A histidine on one helix of the target lay at the heart of this binding site, with side chains from two nanobody loops gathered around it. A histidine ring can both form hydrogen bonds and rest against nonpolar surfaces, so it offers a binder several ways to take hold. The target was a nuclear transport factor 2 family protein from Paenibacillus, possibly just one domain of it, and the binder was a 120-residue nanobody. All structures and outcomes here were computed rather than measured, so read every effect on binding as a prediction.

Target: MIEREQVIEKYFQSWIHKNNSILSQIFDPNIAYTECYGPEYHGLATITKWFDDWNTRGTVLVWTIKQFIHQGSMTAVEWYFKCEYESVLSLYII

Starting nanobody: QVQLQESGGGSVQAGGSLRLSCVASGSIGRIKRMDWYRQAPGKQRELVAGISNKGYIVYGDFVKGRFTISRDNAKNTVYLQMDSLKPEDTAVYYCAALVRYSEYDGYRYWGHGTQVTVSS

The two are predicted to dock like this:
């Protein structure tokens, strides 16, 4: 598994374990992070706060990588996602 | 199936201590994390503390070092030591477990809850 794939897998596992301490190994301090149809977060500190806030009200139940697709400096990930947020079950397949 | 049974709740004076226990039974080998939540009347349920099967621990912001989560794997039990209790900590405390049976099959199980009441 190549380095960028390992970073993505660590990121997914950080949500399963609610492990905010690993985020500094995953994200550059100046990262720009955009949710689909949602806010954009700038910087590791902001992402960590979002991560912590979300995880007080939600739990990621499943986040499974199906495949990676690489093109130069870009990587796309196909995955399966299931979570509960404020006791409402959500399912995403992407 | 996983069953969760909380115990250790009760009434204490402000500044006092309680220790909650949650015993897991059933298909416990697939538990990925165990959490304590609380819910006061008229409020949304909120995370108090949690511990993953790999030992990662999280606390809610309001805890501020007053509570400690721990686990005894031999007894399939998670503990919440609550010290310096405040009237604001009055709530029903629930144990929850994240269970994954496969890559696509994950669920959350809840206990029945235990009442904690802190008098001023």
């Amino acid at each position: 598994m190549i380095e960028r794939e390992q970073v993505i897998e660590k990121y997914f596992q950080s949500w399963i374990h609610k492990n905010n301490s690993i985020l500094s190994q995953i994200f550059d301090p100046n990262i720009a992070y955009t949710e689909c149809y949602g806010p954009e977060y700038h910087g590791l500190a902001t992402i960590t706060k979002w991560f912590d806030d979300w995880n007080t009200r939600g739990t990621v139940l499943v986040w499974t990588i199906k495949q990676f697709i690489h093109q130069g400096s870009m990587t796309a990930v196909e995955w399966y996602f299931k979570c509960e947020y404020e006791s409402v079950l959500s399912l995403y397949i992407i | 199936q996983v069953q969760l049974q909380e115990s250790g709740g009760g009434s204490v004076q402000a500044g006092g201590s309680l220790r909650l226990s949650c015993v897991a039974s059933g298909s416990i080998g697939r538990i990925k994390r165990m959490d304590w939540y609380r819910q006061a009347p008229g409020k949304q349920r909120e995370l108090v503390a949690g511990i993953s099967n790999k030992g990662y621990i999280v606390y809610g912001d309001f805890v501020k070092g007053r509570f400690t989560i721990s686990r005894d794997n031999a007894k399939n039990t998670v503990y919440l030591q609550m010290d310096s209790l405040k009237p604001e900590d009055t709530a029903v405390y629930y144990c929850a477990a994240l269970v994954r049976y496969s890559e696509y099959d994950g669920y959350r199980y809840w206990g029945h809850g235990t009442q904690v009441t802190v008098s001023s």

Numbering runs sequentially along each chain, without an antibody scheme. In the starting model, the nanobody's CDR1 and CDR2 met the target's histidine, H17, and its neighbors K18 and N19. Framework residues touched the target's T56 and T59, while CDR3 lay across strands carrying the target's T59, L61, T64, Y80, K82 and E84. Each trial altered the best design so far, called the reference, and was compared with it.

The first trial combined Y56F in CDR2 with L98F in CDR3, and the pair was predicted to be deleterious. In the reference, Y56 rested against the target's H17 and N19, and L98 against the target's L61. One change removed a hydroxyl and the other put a broad ring in place of a branched chain. The variant could not be placed reliably on the target, and the loss could not be assigned to either change.

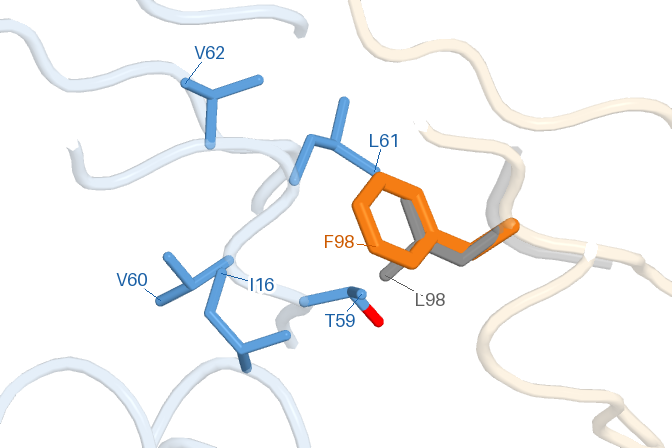
L98F near the target's T59, V60 and L61, with the old side chain in gray, the new one in orange and target residues in blue. Dashes in these pictures mark polar contacts in a single prediction; the text counts only contacts that most of the models share.

Y56L, tried alone, was expected to reduce affinity. Leucine kept a hydrophobic side chain at this CDR2 position but gave up the flat ring and hydroxyl that tyrosine had presented to the target's H17 and N19. No dependable binding geometry emerged, suggesting that hydrophobicity was not enough here.

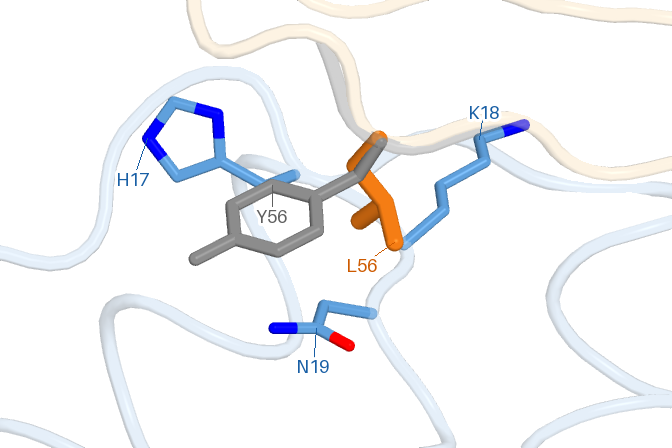
Y56L beside the target's H17, K18 and N19, with the variant laid onto the reference pose.

Y56E gave a far poorer predicted binder. An acid might seem a sensible neighbor for a histidine and a lysine, but the model found no convincing placement. Glutamate probably could not replace the broad surface that tyrosine had laid against the target's H17 and N19, and its charge would be costly to shield from water.

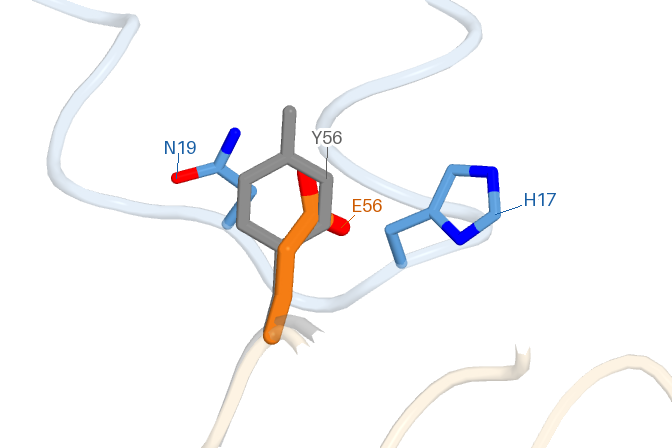
Y56E overlaid on the reference pose, next to the target's H17 and N19.

Two adjacent CDR3 changes, G106A and Y107R, were together predicted to stabilize the complex. G106 had made a backbone hydrogen bond to the target's K82, whereas A106 instead sat against the target's L61. Y107 had only grazed those two residues, and R107 kept no consistent contact. A methyl group meeting a leucine is a plausible source of the gain, and alanine may also have stiffened the loop, but neither change was tested alone. Both entered the reference.

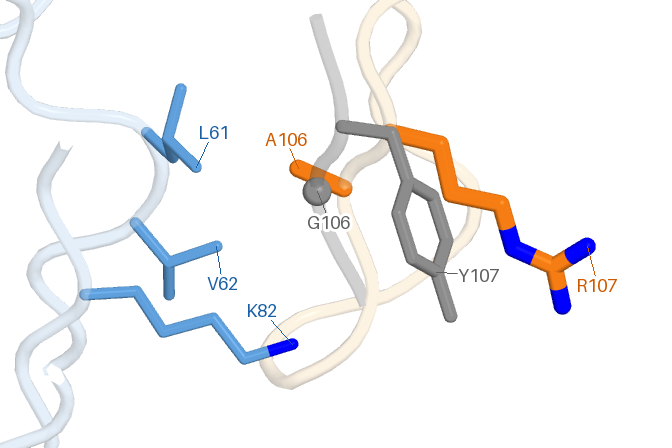
G106A and Y107R with the target's L61, V62 and K82.

L98F by itself was predicted to destabilize the complex severely. The CDR3 leucine had nestled against the target's L61, and with phenylalanine the nanobody's position became uncertain. Both side chains are hydrophobic, so the likely issue was fit: the space may have suited leucine better than a larger, rigid ring.

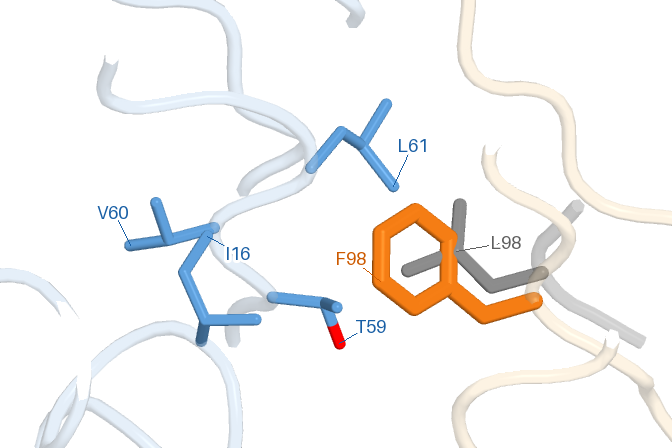
L98F among the target's I16, T59, V60 and L61.

In CDR1, R33F was expected to make a much weaker binder. R33 had lain against the target's K18, bringing two positive charges close together. Phenylalanine removed that apparent repulsion, yet the variant had no trustworthy bound arrangement. Arginine's long, flexible chain and hydrogen-bonding tip may have been worth more than the charge cost.

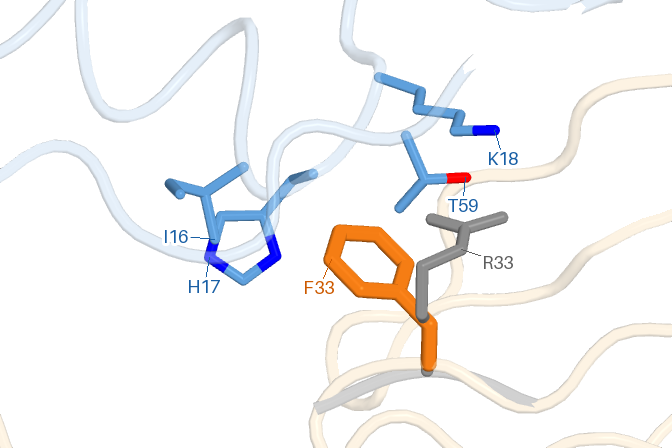
R33F placed on the reference pose, near the target's I16, H17, K18 and T59.

The next trial paired L98P with R108Q, both in CDR3, and was predicted to be strongly deleterious. L98 had touched the target's L61, while R108 had leaned on and hydrogen-bonded to the target's T59 and formed a salt bridge with the target's E84. The variant did not settle into a credible complex. Proline restricts the backbone and glutamine cannot form a salt bridge, so this trial alone could not say which mattered.

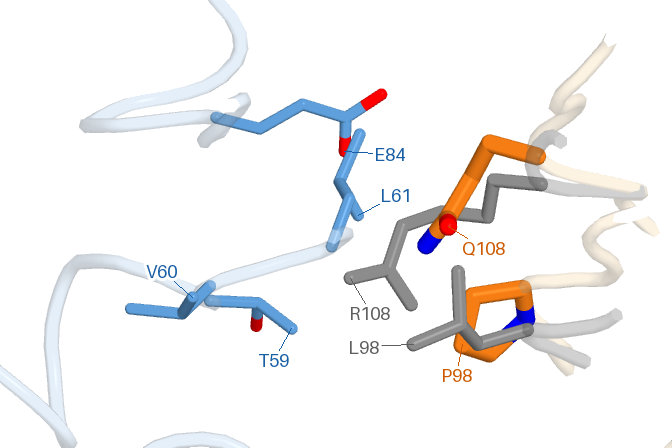
L98P and R108Q superimposed on the reference pose, with the target's T59, V60, L61 and E84.

N53A in CDR2 produced a poorer predicted binder. The asparagine had only brushed the target's H17, and alanine made no lasting contact. So marginal an interaction hardly explains the loss, although the polar side chain may have helped the loop hold its shape.

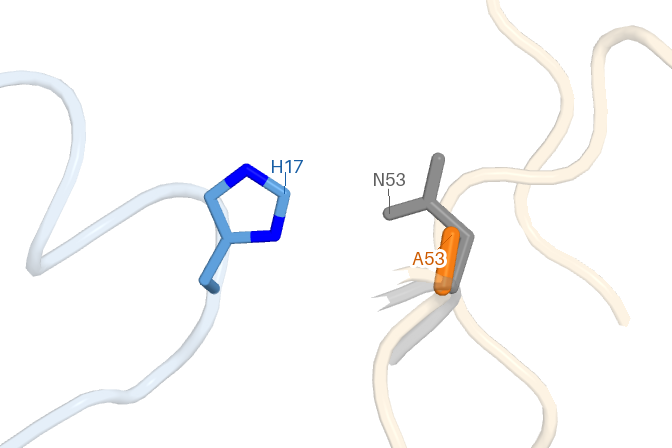
N53A near the target's H17.

R108Q on its own was expected to enhance affinity. Glutamine stayed against the target's T59, but in this model it lost arginine's hydrogen bond to that residue and the salt bridge with the target's E84. The contacts do not explain the improvement, though an exposed salt bridge often contributes little once the cost of displacing water is paid. The result pointed to proline as the likely problem in the earlier L98P and R108Q pair. Q108 was carried forward.

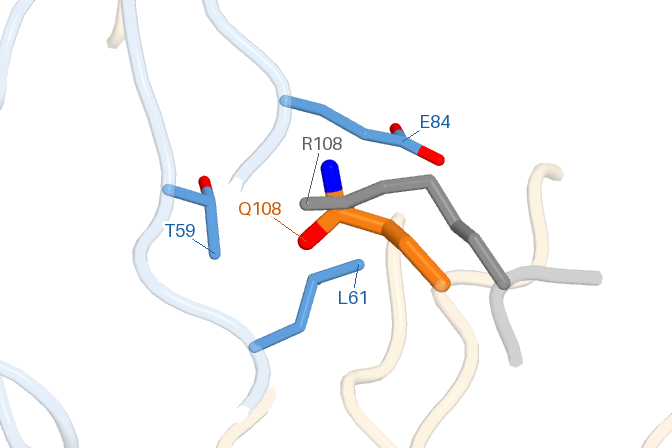
R108Q beside the target's T59, L61 and E84.

Back in CDR2, Y56T was predicted to destabilize the complex greatly. Threonine retained a hydroxyl, but on a short side chain unlikely to span the target's H17 and N19 as tyrosine had, and the binding mode was left unresolved. Taken with leucine and glutamate, this suggested that the site favored a large aromatic ring.

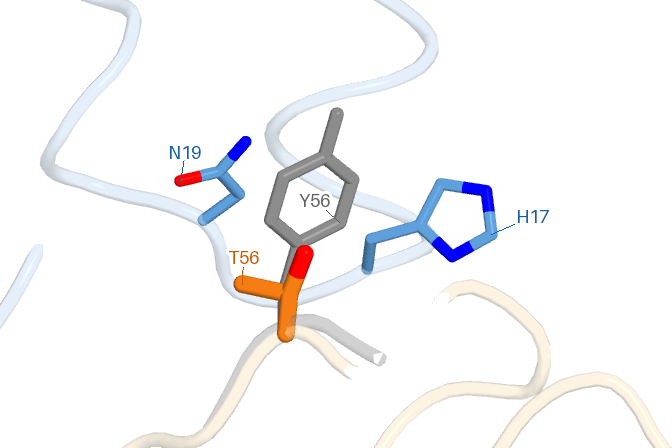
Y56T shown on the reference pose with the target's H17 and N19.

E103H in CDR3 was expected to reduce affinity sharply. E103 had lain against the target's T64 and made a backbone hydrogen bond to it, and the histidine variant could not be docked with any assurance. A backbone bond can in principle survive a substitution, so the ring may have disturbed the local fit, or the negative charge may have mattered.

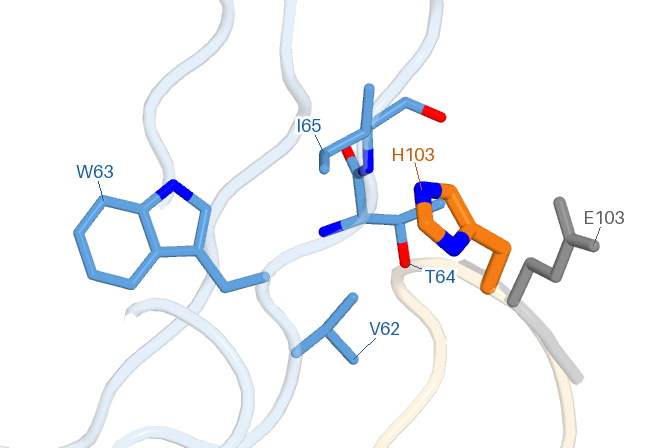
E103H laid onto the reference pose, alongside the target's V62, W63, T64 and I65.

K32M in CDR1 yielded a better predicted binder. Lysine and methionine both made only glancing contact with the target's I16 and H17, so no new interaction accounted for the gain. Methionine is similar in length but uncharged, which may have suited a spot near an isoleucine and not far from the target's positive K18. This variant became the reference.

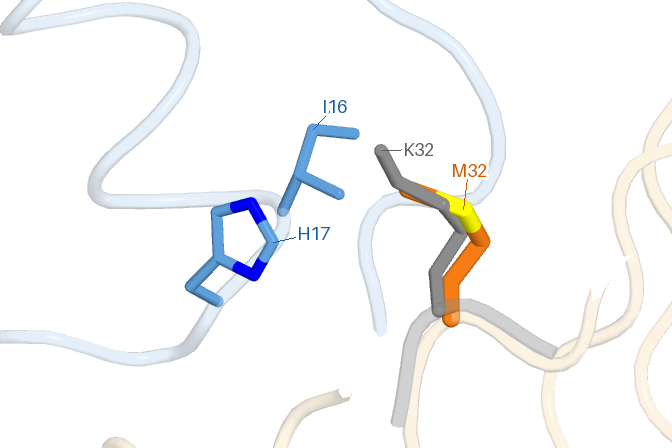
K32M near the target's I16 and H17.

The small CDR2 change S52T was predicted to be deleterious. Serine had both touched and hydrogen-bonded to the target's H17, and threonine kept the touch without the bond. The nanobody's K54 also lost contact with H17, its V58 lost contact with the target's K18, and its R33 no longer had its charge near that lysine. The extra methyl may have turned the hydroxyl away and nudged the surrounding residues out of place.

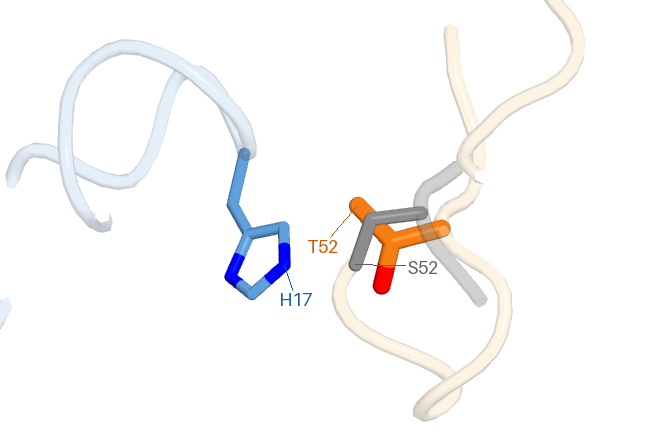
S52T next to the target's H17.

One position along, N53S was predicted to be neutral, and the reference was kept. Serine skimmed the target's H17 much as asparagine had. Since alanine had fared worse in an earlier reference, a small polar side chain may have been what this CDR2 position needed.

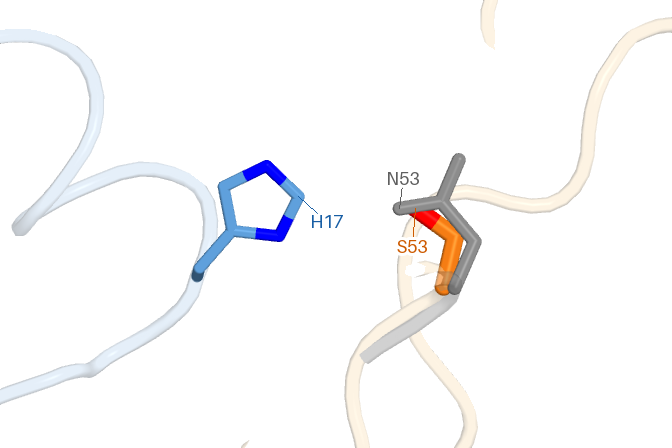
N53S with the target's H17.

V58T, also in CDR2, was expected to leave affinity about the same. Valine had rested against the target's K18, while the similarly shaped threonine hydrogen-bonded to that residue's backbone. The nanobody's R33 also gained contact with the target's H17. Trading a nonpolar contact for a polar one apparently came out even, and valine stayed.

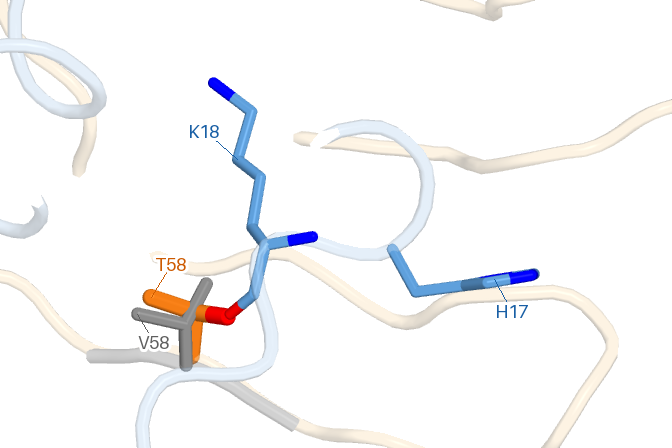
V58T beside the target's H17 and K18.

With Y104K in CDR3, the nanobody was expected to be a weaker binder. Tyrosine had covered the target's T64 and Y80, but lysine kept only Y80. A slender chain offers less surface than a ring, and its charge may also have been unwelcome near the target's K66.

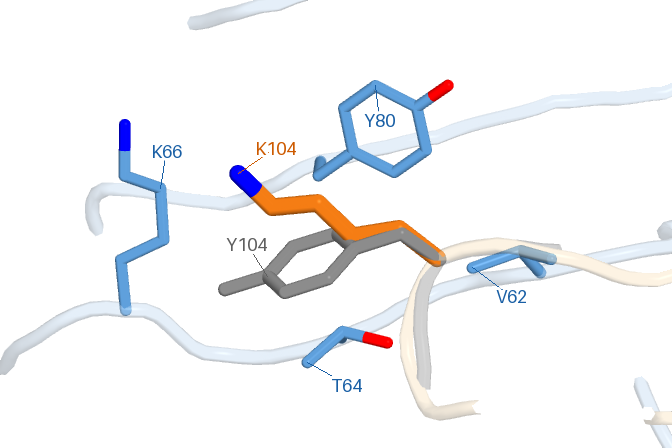
Y104K among the target's V62, T64, K66 and Y80.

Combining Y56T in CDR2 with L98N in CDR3 gave a far poorer predicted binder. The nanobody adopted a different pose. Position 56 left the target's H17 and N19 for its E84 and S87, hydrogen-bonding to the serine. Position 98 left the target's L61 to touch its N55 and T56 and hydrogen-bond to its K18. These new bonds probably reflected a displaced binder settling for a less favorable fit. Y56T had already been very costly alone, so the share due to L98N remained unknown.

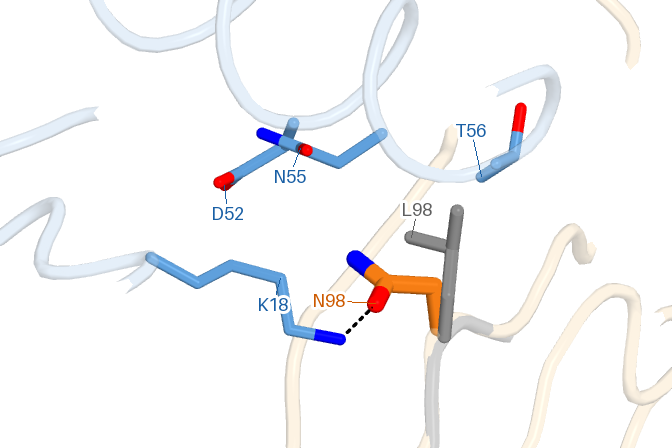
L98N with the target's K18, D52, N55 and T56, with the old binder laid onto the new pose.

D35S in CDR1 was predicted to be highly deleterious. The aspartate had made only slight contact with the target's K18, serine had no persistent partner, and a hydrogen bond between the nanobody's framework Q44 and the target's E86 disappeared. Charge acts beyond direct contact, so D35 may have been offsetting the positive pairing of K18 with the nanobody's R33.

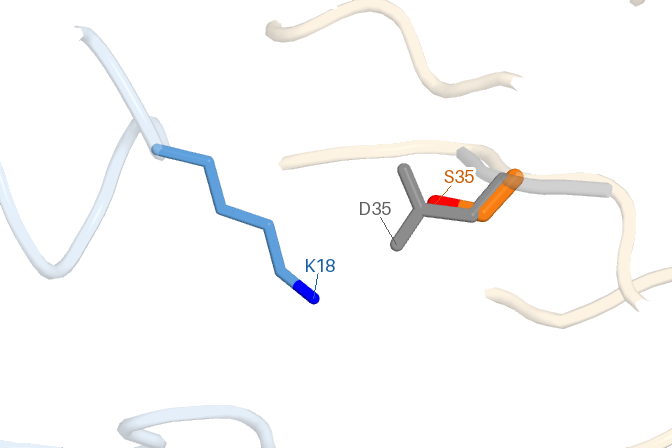
D35S near the target's K18.

S52A in CDR2 was expected to reduce affinity. Alanine still touched the target's H17 but had no hydroxyl to bond with it, and the nanobody's V58 lost contact with the target's K18. Alanine is smaller than serine and threonine is larger, yet both lost the same bond, suggesting that a precisely placed hydroxyl was what counted.

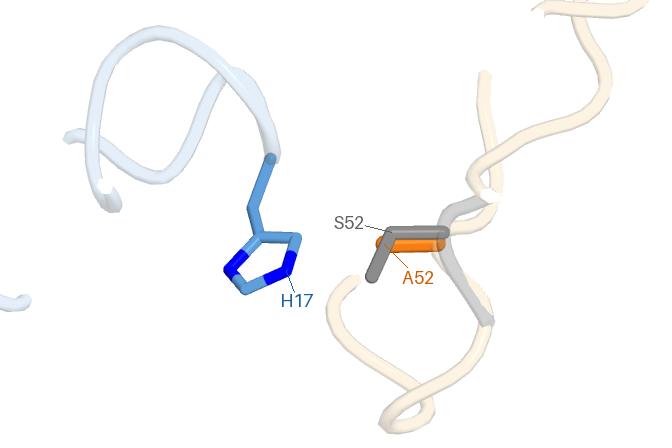
S52A beside the target's H17.

The best design overall was the reference established by K32M, which also carried G106A, Y107R and R108Q. It was a far better predicted binder than the starting nanobody, though its modeled interface was only moderately confident. In that model, Q108 touched the target's T59 and also hydrogen-bonded to the target's E84.

Final nanobody: QVQLQESGGGSVQAGGSLRLSCVASGSIGRIMRMDWYRQAPGKQRELVAGISNKGYIVYGDFVKGRFTISRDNAKNTVYLQMDSLKPEDTAVYYCAALVRYSEYDARQYWGHGTQVTVSS

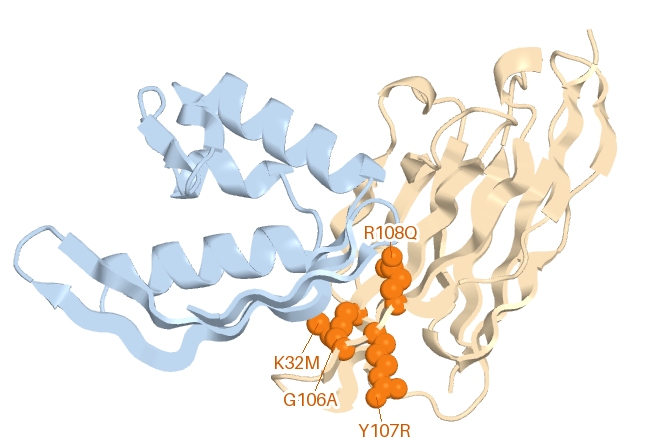
The whole final complex, with the target in pale blue, the nanobody in pale orange and the side chains that differ from the start as orange spheres.

Around the target's H17, K18 and N19, the predictions favored a binder with tyrosine at 56, serine at 52, arginine at 33 and aspartate at 35. Asparagine or serine served at 53, valine or threonine at 58, and uncharged methionine was preferred to lysine at 32. The framework's Y37, L47 and Q44 supplied hydrogen bonds to the target's T59, T56 and E86, respectively, but were never varied.

Along the target's strands, the predictions favored leucine at binder position 98 against L61, glutamate at 103 against T64, tyrosine at 104 across T64 and Y80, and neutral glutamine at 108 by T59 and E84. Alanine at 106, also against L61, was supported only together with arginine at 107. The changes to avoid were stripping the ring from 56 or 104, putting phenylalanine or probably proline at 98, placing a ring at 33 or 103, losing the hydrogen bond from 52, and removing the acid at 35.